# Engineering a nanobody against pyridoxal phosphate homeostasis protein

The target was a bacterial pyridoxal phosphate homeostasis protein.

Target sequence: MIRNRLQAVLGRIEAACTRSGRSAKEIELVLVSKQVDAGLIQEAYQTGIRDFGENRVQEWLAKRETLPRDIRWHMIGHLQTNKAKHVVGGVALIHSCDRLDLALELQKQAEKKGLTVQTLVQVNTSGEETKYGLSPAEVKKTVSEMCRFDRVKLGGLMTIGPFTSEESEIRKSFRTLREIRAELQNDFPSVDWHYLSMGMTNDFELAIEEGANCLRLGTAVFGARSKVEN

Starting nanobody sequence: DVQLVESGGGLVQPGGSLRLSCAASGDNFIFNEMGWYRQAPGKQRELVATIILNGSTNYADSVKGRFTISRDNAKNTVYLQMNSLRPEDTAVYYCNAEWTFSFRYRIEYWGQGTLVTVSS

Folding the sequences together gives this model.
């Protein structure tokens, strides 16, 4: 079941890459595991996938105890500052860093543990005020401050596309993130601005066409979650 | 662990045909690329053919028009139909499979090889 859905999604990723003159080898696929039982995560793991994204720290902490240690966990949901201590050293990549006070806390926890933490800057490119992420206008200033943290390793950008079925609006959001990355590469050339983390179940082909190299897919692989009775 | 198991090699006369098979055993891995390589005695291993999940193929020039790669995604199996075989095709043929949707981690597997001998 999971294997068949994942295989179909990978075929769609390959097709979108081909249309865009890109190699599917450029794409990092993160499976979104929020509200997904550890048994289903184990089933996906058996296909070879190792990248899973969690939205909430407490849910992730509970699930990880019974799952393989070579899973690369991604923090993709809003991260409360008081939860940063739990994710430093436990996740491979934080996608959702969208403010200085979080970056400072990540720095402090990384210093305490003698580690670095790989981090993407989340930007709100849809203009929806209820979504998390830095405004595009604030990105350069905020990144300038974040670059002073020697244990918070910036590796790119993340956005959540707009809630709409309008392709032109979706593409505009993704293109804006790509253009912000290009500006940051010029302004902060010592940072490896590799990642464009954008594209989810309903828009990932468009995201690929606009330059995405990290996708966050949930329901396309795990299916819609039914009401949990236990 | 994943193991790749080749079969279908053997001795065949010039102009003959063989069909190689390679099945993944063990886990239910998905490979986005599968392929065949060959190594003749004293030579470097060389690409023969590859195929990705959507069916797109790539062939070495020396085998175009004579060899056909295909895959059965449900059985996690790749095939190489070899027609119009020549003595120059004599080699150990190796199955290769890889997972490449994480550029930081390329996971690659090789079979143990199956010998193809083309001689009169």
């Amino acid at each position: 079941m999971i294997r068949n859905r994942l295989q179909a999604v990978l075929g769609r990723i390959e097709a979108a890459c081909t249309r865009s003159g890109r190699s599917a080898k450029e794409i990092e696929l993160v499976l979104v595991s929020k509200q997904v039982d550890a048994g289903l995560i184990q089933e996906a793991y058996q296909t070879g996938i190792r990248d899973f994204g969690e939205n909430r720290v407490q849910e992730w902490l509970a699930k990880r105890e019974t799952l393989p240690r070579d899973i690369r966990w991604h923090m993709i949901g809003h991260l409360q500052t008081n939860k940063a201590k739990h994710v430093v050293g436990g996740v491979a990549l934080i996608h959702s860093c969208d403010r200085l006070d979080l970056a400072l806390e990540l720095q402090k926890q990384a210093e305490k543990k003698g580690l670095t933490v790989q981090t993407l800057v989340q930007v709100n490119t849809s203009g929806e005020e209820t979504k998390y992420g830095l405004s595009p206008a604030e990105v350069k200033k905020t990144v300038s401050e974040m670059c002073r943290f020697d244990r918070v390793k910036l590796g790119g950008l993340m956005t959540i596309g707009p809630f709409t079925s309008e392709e032109s609006e979706i593409r505009k959001s993704f293109r804006t993130l790509r253009e912000i990355r290009a500006e940051l590469q010029n302004d902060f050339p010592s940072v490896d601005w590799h990642y464009l983390s954008m594209g989810m179940t309903n828009d990932f082909e468009l995201a690929i066409e606009e330059g995405a190299n990290c996708l966050r897919l949930g329901t396309a692989v795990f299916g819609a979650r039914s009401k949990v009775e236990n | 662990d994943v193991q790749l198991v080749e079969s279908g090699g053997g001795l065949v006369q010039p102009g003959g045909s063989l069909r190689l098979s390679c099945a993944a055993s063990g886990d239910n891995f998905i490979f986005n690329e599968m392929g065949w390589y060959r190594q003749a005695p004293g030579k470097q291993r060389e690409l023969v053919a590859t195929i990705i999940l959507n069916g797109s193929t790539n062939y070495a020039d020396s085998v175009k028009g004579r060899f056909t790669i295909s895959r059965d995604n449900a059985k996690n199996t790749v095939y190489l139909q070899m027609n119009s075989l020549r003595p120059e095709d004599t080699a150990v043929y190796y199955c290769n499979a890889e997972w490449t949707f994480s550029f930081r981690y390329r996971i690659e597997y090789w079979g143990q090889g199956t010998l193809v001998t083309v001689s009169s």

Every structure and outcome below was predicted by computation rather than measured at the bench.

## Design 1: S102R

Binder Ser102, in CDR3, hydrogen-bonded to target Arg72. Replacing it with arginine was predicted to destabilize the complex severely, and no reliable binding geometry emerged. A long, positive side chain probably fitted poorly beside the target's own arginine.

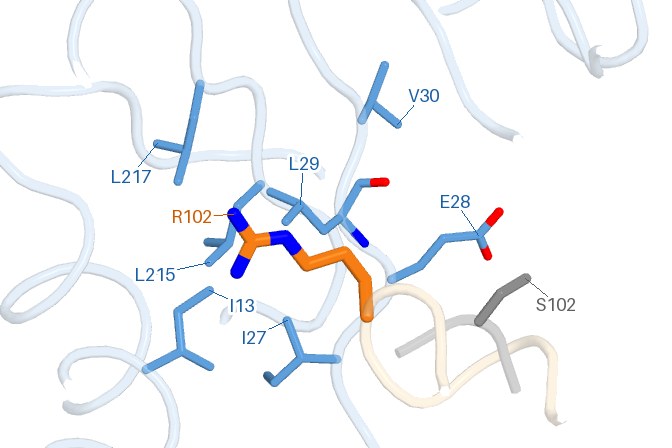
S102R is overlaid on the parent pose near target Ile27, Glu28 and Leu29, with the old side chain gray, the new one orange and target residues blue. Here and below, any dashes link polar atoms that lie close in one sampled model; a bond that most other predictions lack is treated as absent in the text.

## Design 2: I52M/T100R

Binder Ile52, in CDR2, rested against target Glu14, while Thr100 in CDR3 grazed target Lys25 and Ile27. The double mutant was a far poorer predicted binder and could not be placed with confidence. Arg100 may have repelled target Lys25, but neither mutation was tested alone.

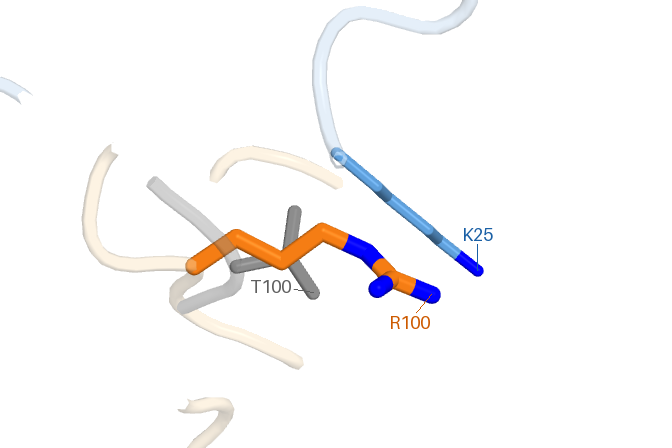
T100R is overlaid on the parent pose beside target Lys25.

## Design 3: Y105F

Binder Tyr105, in CDR3, lay against target Arg72. Removing its hydroxyl was predicted to improve binding, and this design became the parent sequence. Phe105 kept the same contact, suggesting that the ring sufficed there, although the contacts did not explain the gain.

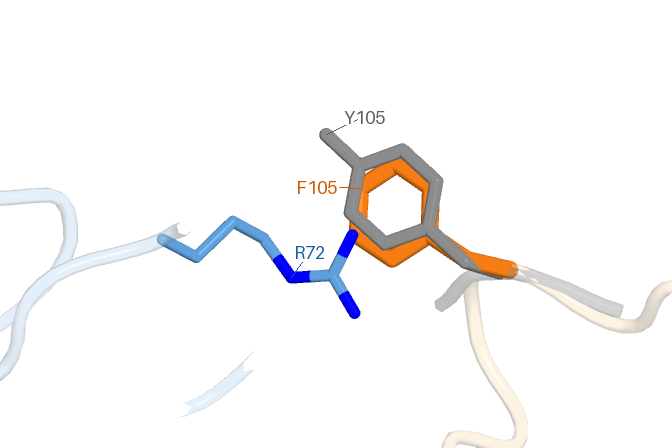
Y105F is shown beside target Arg72.

## Design 4: N28D/F29M/W99R/F105Y

In the binder's CDR1, Asn28 touched target Arg3 and Gln46, and Phe29 touched target Arg3, Thr47 and Gly48. In CDR3, Trp99 covered target Leu10, Gly48 and Ile49, and Phe105 met target Arg72. Predicted binding was essentially unchanged, and the parent sequence was retained.

Binder Asp28 and Tyr105 preserved their positions' contacts, whereas Met29 kept only a backbone hydrogen bond to target Arg3. Arg99 gave up the hydrophobic contacts and approached target Arg50, a like charge, but hydrogen-bonded to the target's Gly48 backbone. Gains and losses may have cancelled.

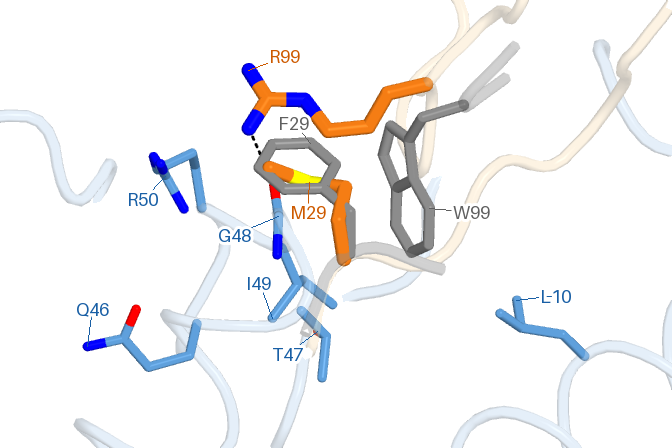
W99R and F29M are shown with target Leu10, Thr47, Gly48, Ile49 and Arg50.

## Design 5: N32V/T100S/S102L/R104A

Binder Asn32, in CDR1, brushed target Glu14. In CDR3, Thr100 and Arg104 touched target Lys25 and Tyr195, respectively, and Ser102 hydrogen-bonded to target Asp51 and Arg72. The result was a large predicted loss, with no dependable pose. Leucine could not make serine's side-chain hydrogen bonds, one plausible cause among several.

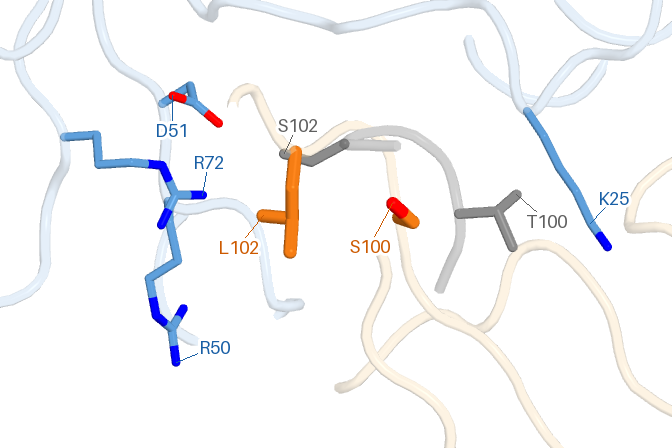
S102L and T100S are shown with target Lys25, Asp51 and Arg72.

## Design 6: L53I/N54A

In the binder's CDR2, Leu53 lay along a target helix at Gln7, Leu10 and Glu14, and both it and binder Asn54 made backbone hydrogen bonds to that glutamate. The mutations were predicted to stabilize the complex and were carried forward.

Ile53 and Ala54 retained those interactions, and both added contact with target Gly11. Glycine leaves a hollow on a helix surface, which the pair probably filled more closely.

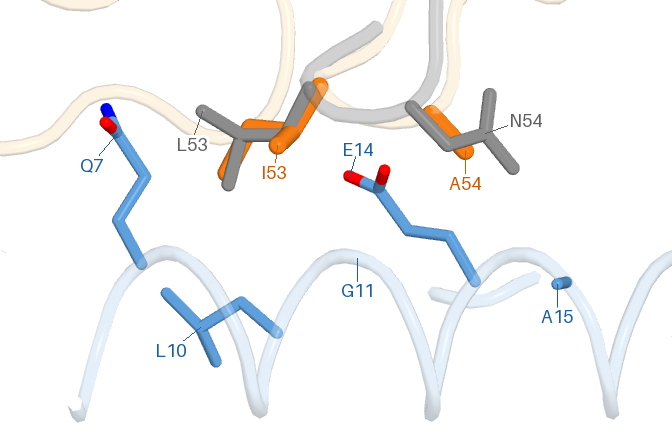
L53I and N54A are shown against target Gln7, Leu10, Gly11 and Glu14.

## Design 7: N28L/F29H/I53Q/S102R

Binder Asn28 and Phe29 held target Arg3 through their backbones, Ile53 fitted against the target helix, and Ser102 bonded to target Asp51 and Arg72. Together the mutations were predicted to impair binding greatly, leaving no trustworthy pose. S102R had been damaging alone and may have been enough here.

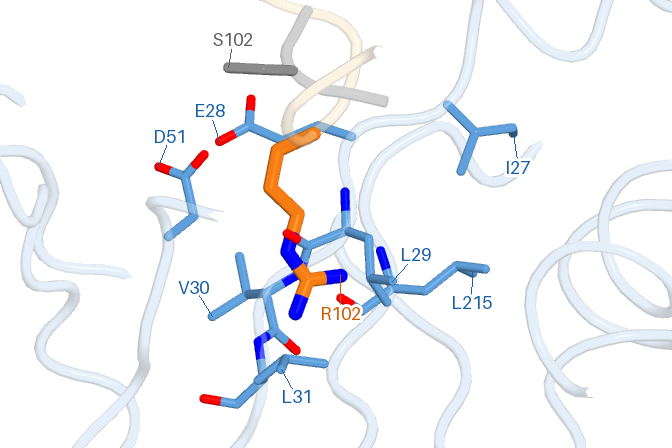
S102R is overlaid on the parent pose near target Glu28, Leu29 and Asp51.

## Design 8: F101Y

Binder Phe101, in CDR3, nestled among target Leu10, Ile13, Ala24 and Ile27, its backbone hydrogen-bonded to that of target Leu29. The tyrosine variant was a poorer predicted binder. Tyr101 lay against target Ile49 and Arg50 instead, and binder Ser102 lost its bond to target Asp51. The nonpolar pocket apparently disfavored a hydroxyl.

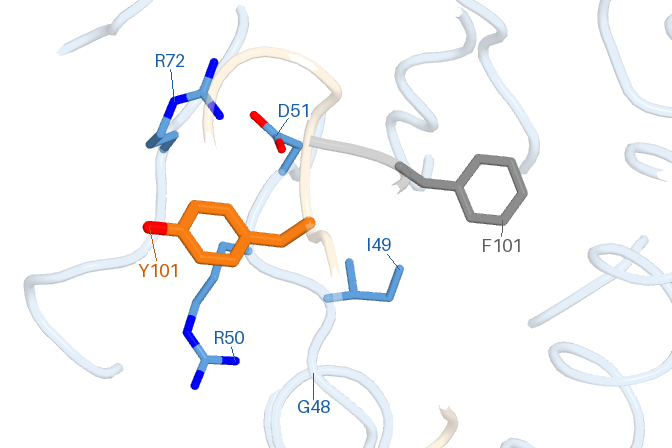
F101Y is shown near target Ile49, Arg50 and Asp51, with the parent binder overlaid on the new pose.

## Design 9: N32D/E33H

In CDR1, binder Asn32 skimmed target Glu14, and binder Glu33 formed a salt bridge with target Lys25. A large predicted loss followed, and the binder's placement became uncertain. Histidine removed the salt bridge's negative charge, while aspartate may have repelled target Glu14. Either could have contributed.

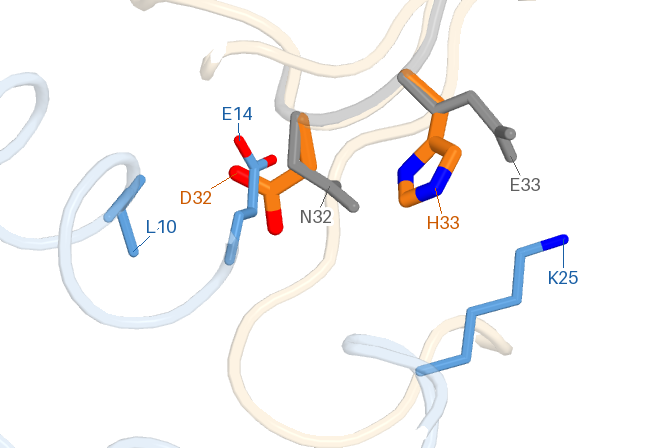
E33H and N32D are overlaid on the parent pose near target Glu14 and Lys25.

## Design 10: N28D/F103R/R104E/F105Y

Binder Asn28 contacted target Arg3. In CDR3, Phe103 leaned on target His194, Arg104 had no consistent partner, and Phe105 met target Arg72. This design was a better predicted binder and became the parent sequence.

Arg103 kept the histidine contact and added a salt bridge to target Asp192. Glu104 settled against target Arg72, Tyr105 hydrogen-bonded to target Arg50, and Asp28 touched target Gln46. Better charge matching probably helped, though no mutation was isolated. The hydroxyl removed in design 3 now had a partner.

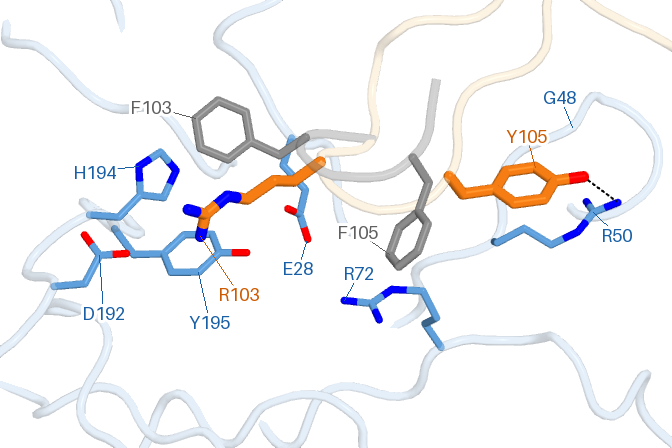
F103R and F105Y are shown with target Arg50, Arg72, Asp192 and His194.

## Design 11: F29Y/E33Q/S56Y/S102A

Binder Phe29 covered target Thr47 and Gly48, Glu33 paired with target Lys25, Ser56 in CDR2 grazed target Thr18, and Ser102 bonded to target Asp51. The combination was predicted to destabilize the complex severely. No reliable pose remained, perhaps because both a salt bridge and a hydrogen bond had been removed.

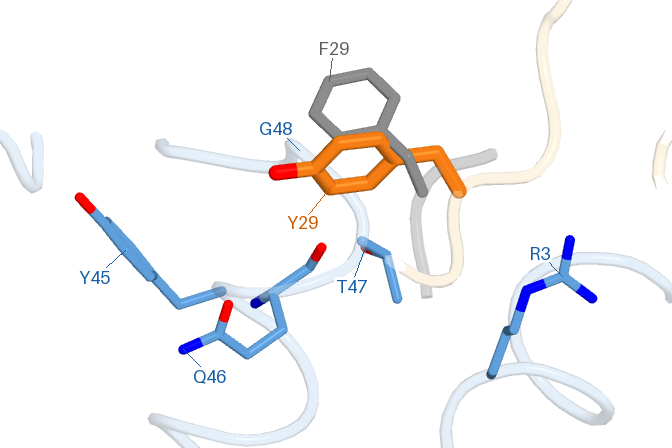
F29Y is overlaid on the parent pose near target Arg3, Thr47 and Gly48.

## Design 12: F29I/I53V/R103Y/Y105L

Binder Phe29 rested on target Thr47 and Gly48, and Ile53 on the target helix. Binder Arg103 and Tyr105 bonded to target Asp192 and Arg50, respectively. Mutating all four gave a far poorer predicted binder.

The pose shifted. Ile29 no longer reached target Gly48, Val53 lost its helix packing, Tyr103 lacked the salt bridge, and Leu105 touched target Arg50 without a hydrogen bond. The damage was probably cumulative.

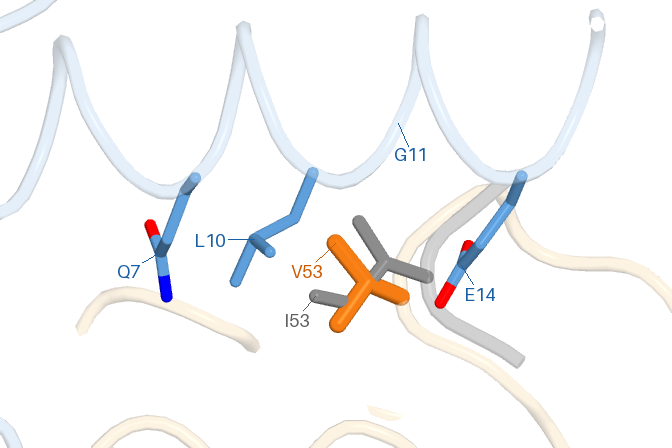
I53V is shown against target Gln7, Leu10, Gly11 and Glu14.

## Design 13: I53S

Binder Ile53 spanned target Gln7, Leu10, Gly11 and Glu14. This single mutation was predicted to impair binding greatly. Ser53 added a hydrogen bond to target Glu14 but surrendered the packing along the helix, suggesting that nonpolar bulk mattered more here than an extra polar bond.

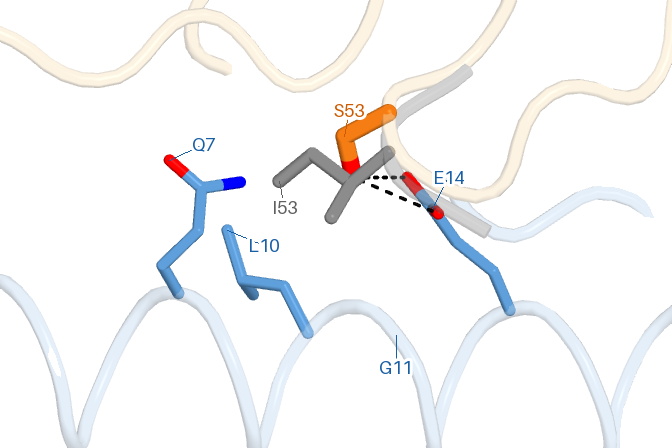
I53S is shown with target Gln7, Leu10, Gly11 and Glu14.

## Design 14: D28G/E104R

Binder Asp28 touched target Arg3 and Gln46, and binder Glu104 lay against target Arg72. The predicted loss was large. Gly28 kept only its backbone bond, while Arg104 placed a positive charge near target Arg72. Repulsion may have disturbed CDR3, since binder Ser102 also lost its bond to target Asp51. However, earlier parent sequences had tolerated Arg104, so its new neighbors or the glycine probably mattered too.

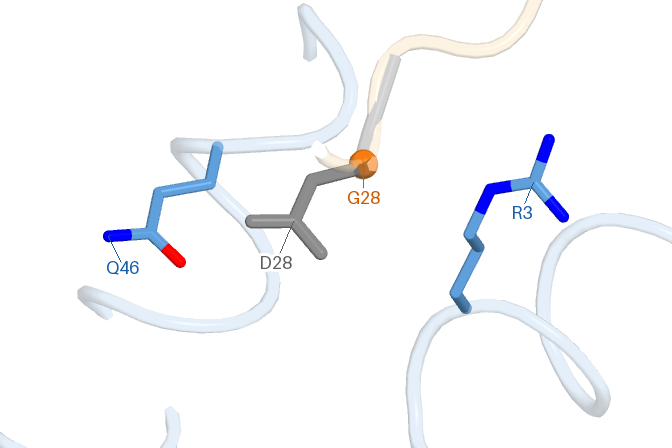
D28G is shown beside target Arg3 and Gln46.

## Design 15: D27G/F29P/I52P/Y105L

In the binder, Asp27 of CDR1 brushed target Arg3, Phe29 engaged target Arg3, Thr47 and Gly48, Ile52 touched target Glu14, and Tyr105 bonded to target Arg50. These mutations were predicted to destabilize the complex greatly.

Gly27 made no lasting contact, both prolines only skimmed the target, and Leu105 lacked the hydrogen bond. Binder Ile53 also lost its backbone bond to target Glu14, possibly because the adjacent proline distorted CDR2.

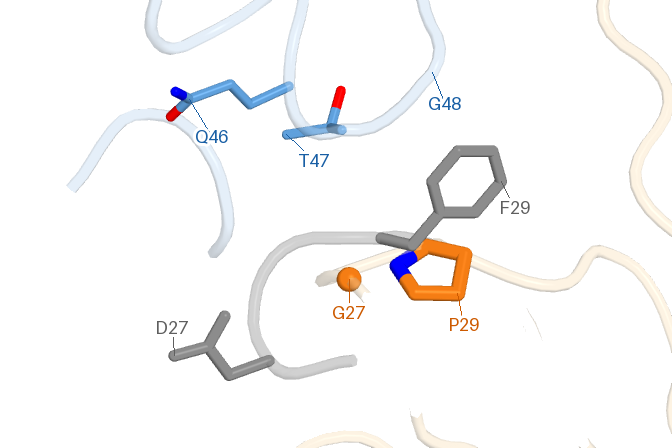
F29P and D27G are shown with target Gln46, Thr47 and Gly48.

## The resulting nanobody: N28D/L53I/N54A/F103R/R104E

Design 10 was the best overall, a far better predicted binder than the starting nanobody, with a confidently modelled interface. Position 105 had returned to its original tyrosine.

Final sequence: DVQLVESGGGLVQPGGSLRLSCAASGDDFIFNEMGWYRQAPGKQRELVATIIIAGSTNYADSVKGRFTISRDNAKNTVYLQMNSLRPEDTAVYYCNAEWTFSREYRIEYWGQGTLVTVSS

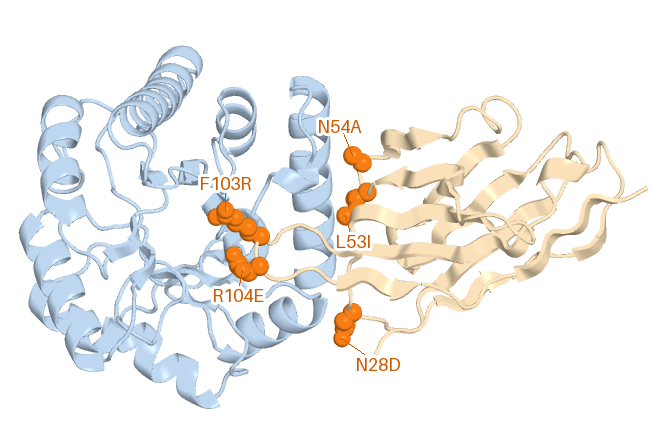
The whole final complex is shown with the target pale blue, the binder pale orange and the side chains that differ from the start as orange spheres.

## What the target favored

The predictions favored a nonpolar center, with binder Ile53, Trp99 and Phe101 around target Leu10, and binder Phe29 and Ile30 beside target Thr47. Single mutations supported hydrophobic bulk at position 53 and a ring without a hydroxyl at 101. Ala54 worked alongside Ile53, while position 99 tolerated arginine in one combination.

Around this center, the predictions favored complementary polar groups: binder Glu33 and Glu98 at target Lys25, a small hydrogen-bonding Ser102 at target Asp51, and, as a set, binder Arg103, Glu104 and Tyr105 facing target Asp192, Arg72 and Arg50.

The clearest choices to avoid were arginine at binder position 102, serine at 53 and tyrosine at 101. Evidence from combined mutations also argued, less directly, against removing the charge at 33, placing a positive charge beside target Arg72, or introducing proline at 29 and 52.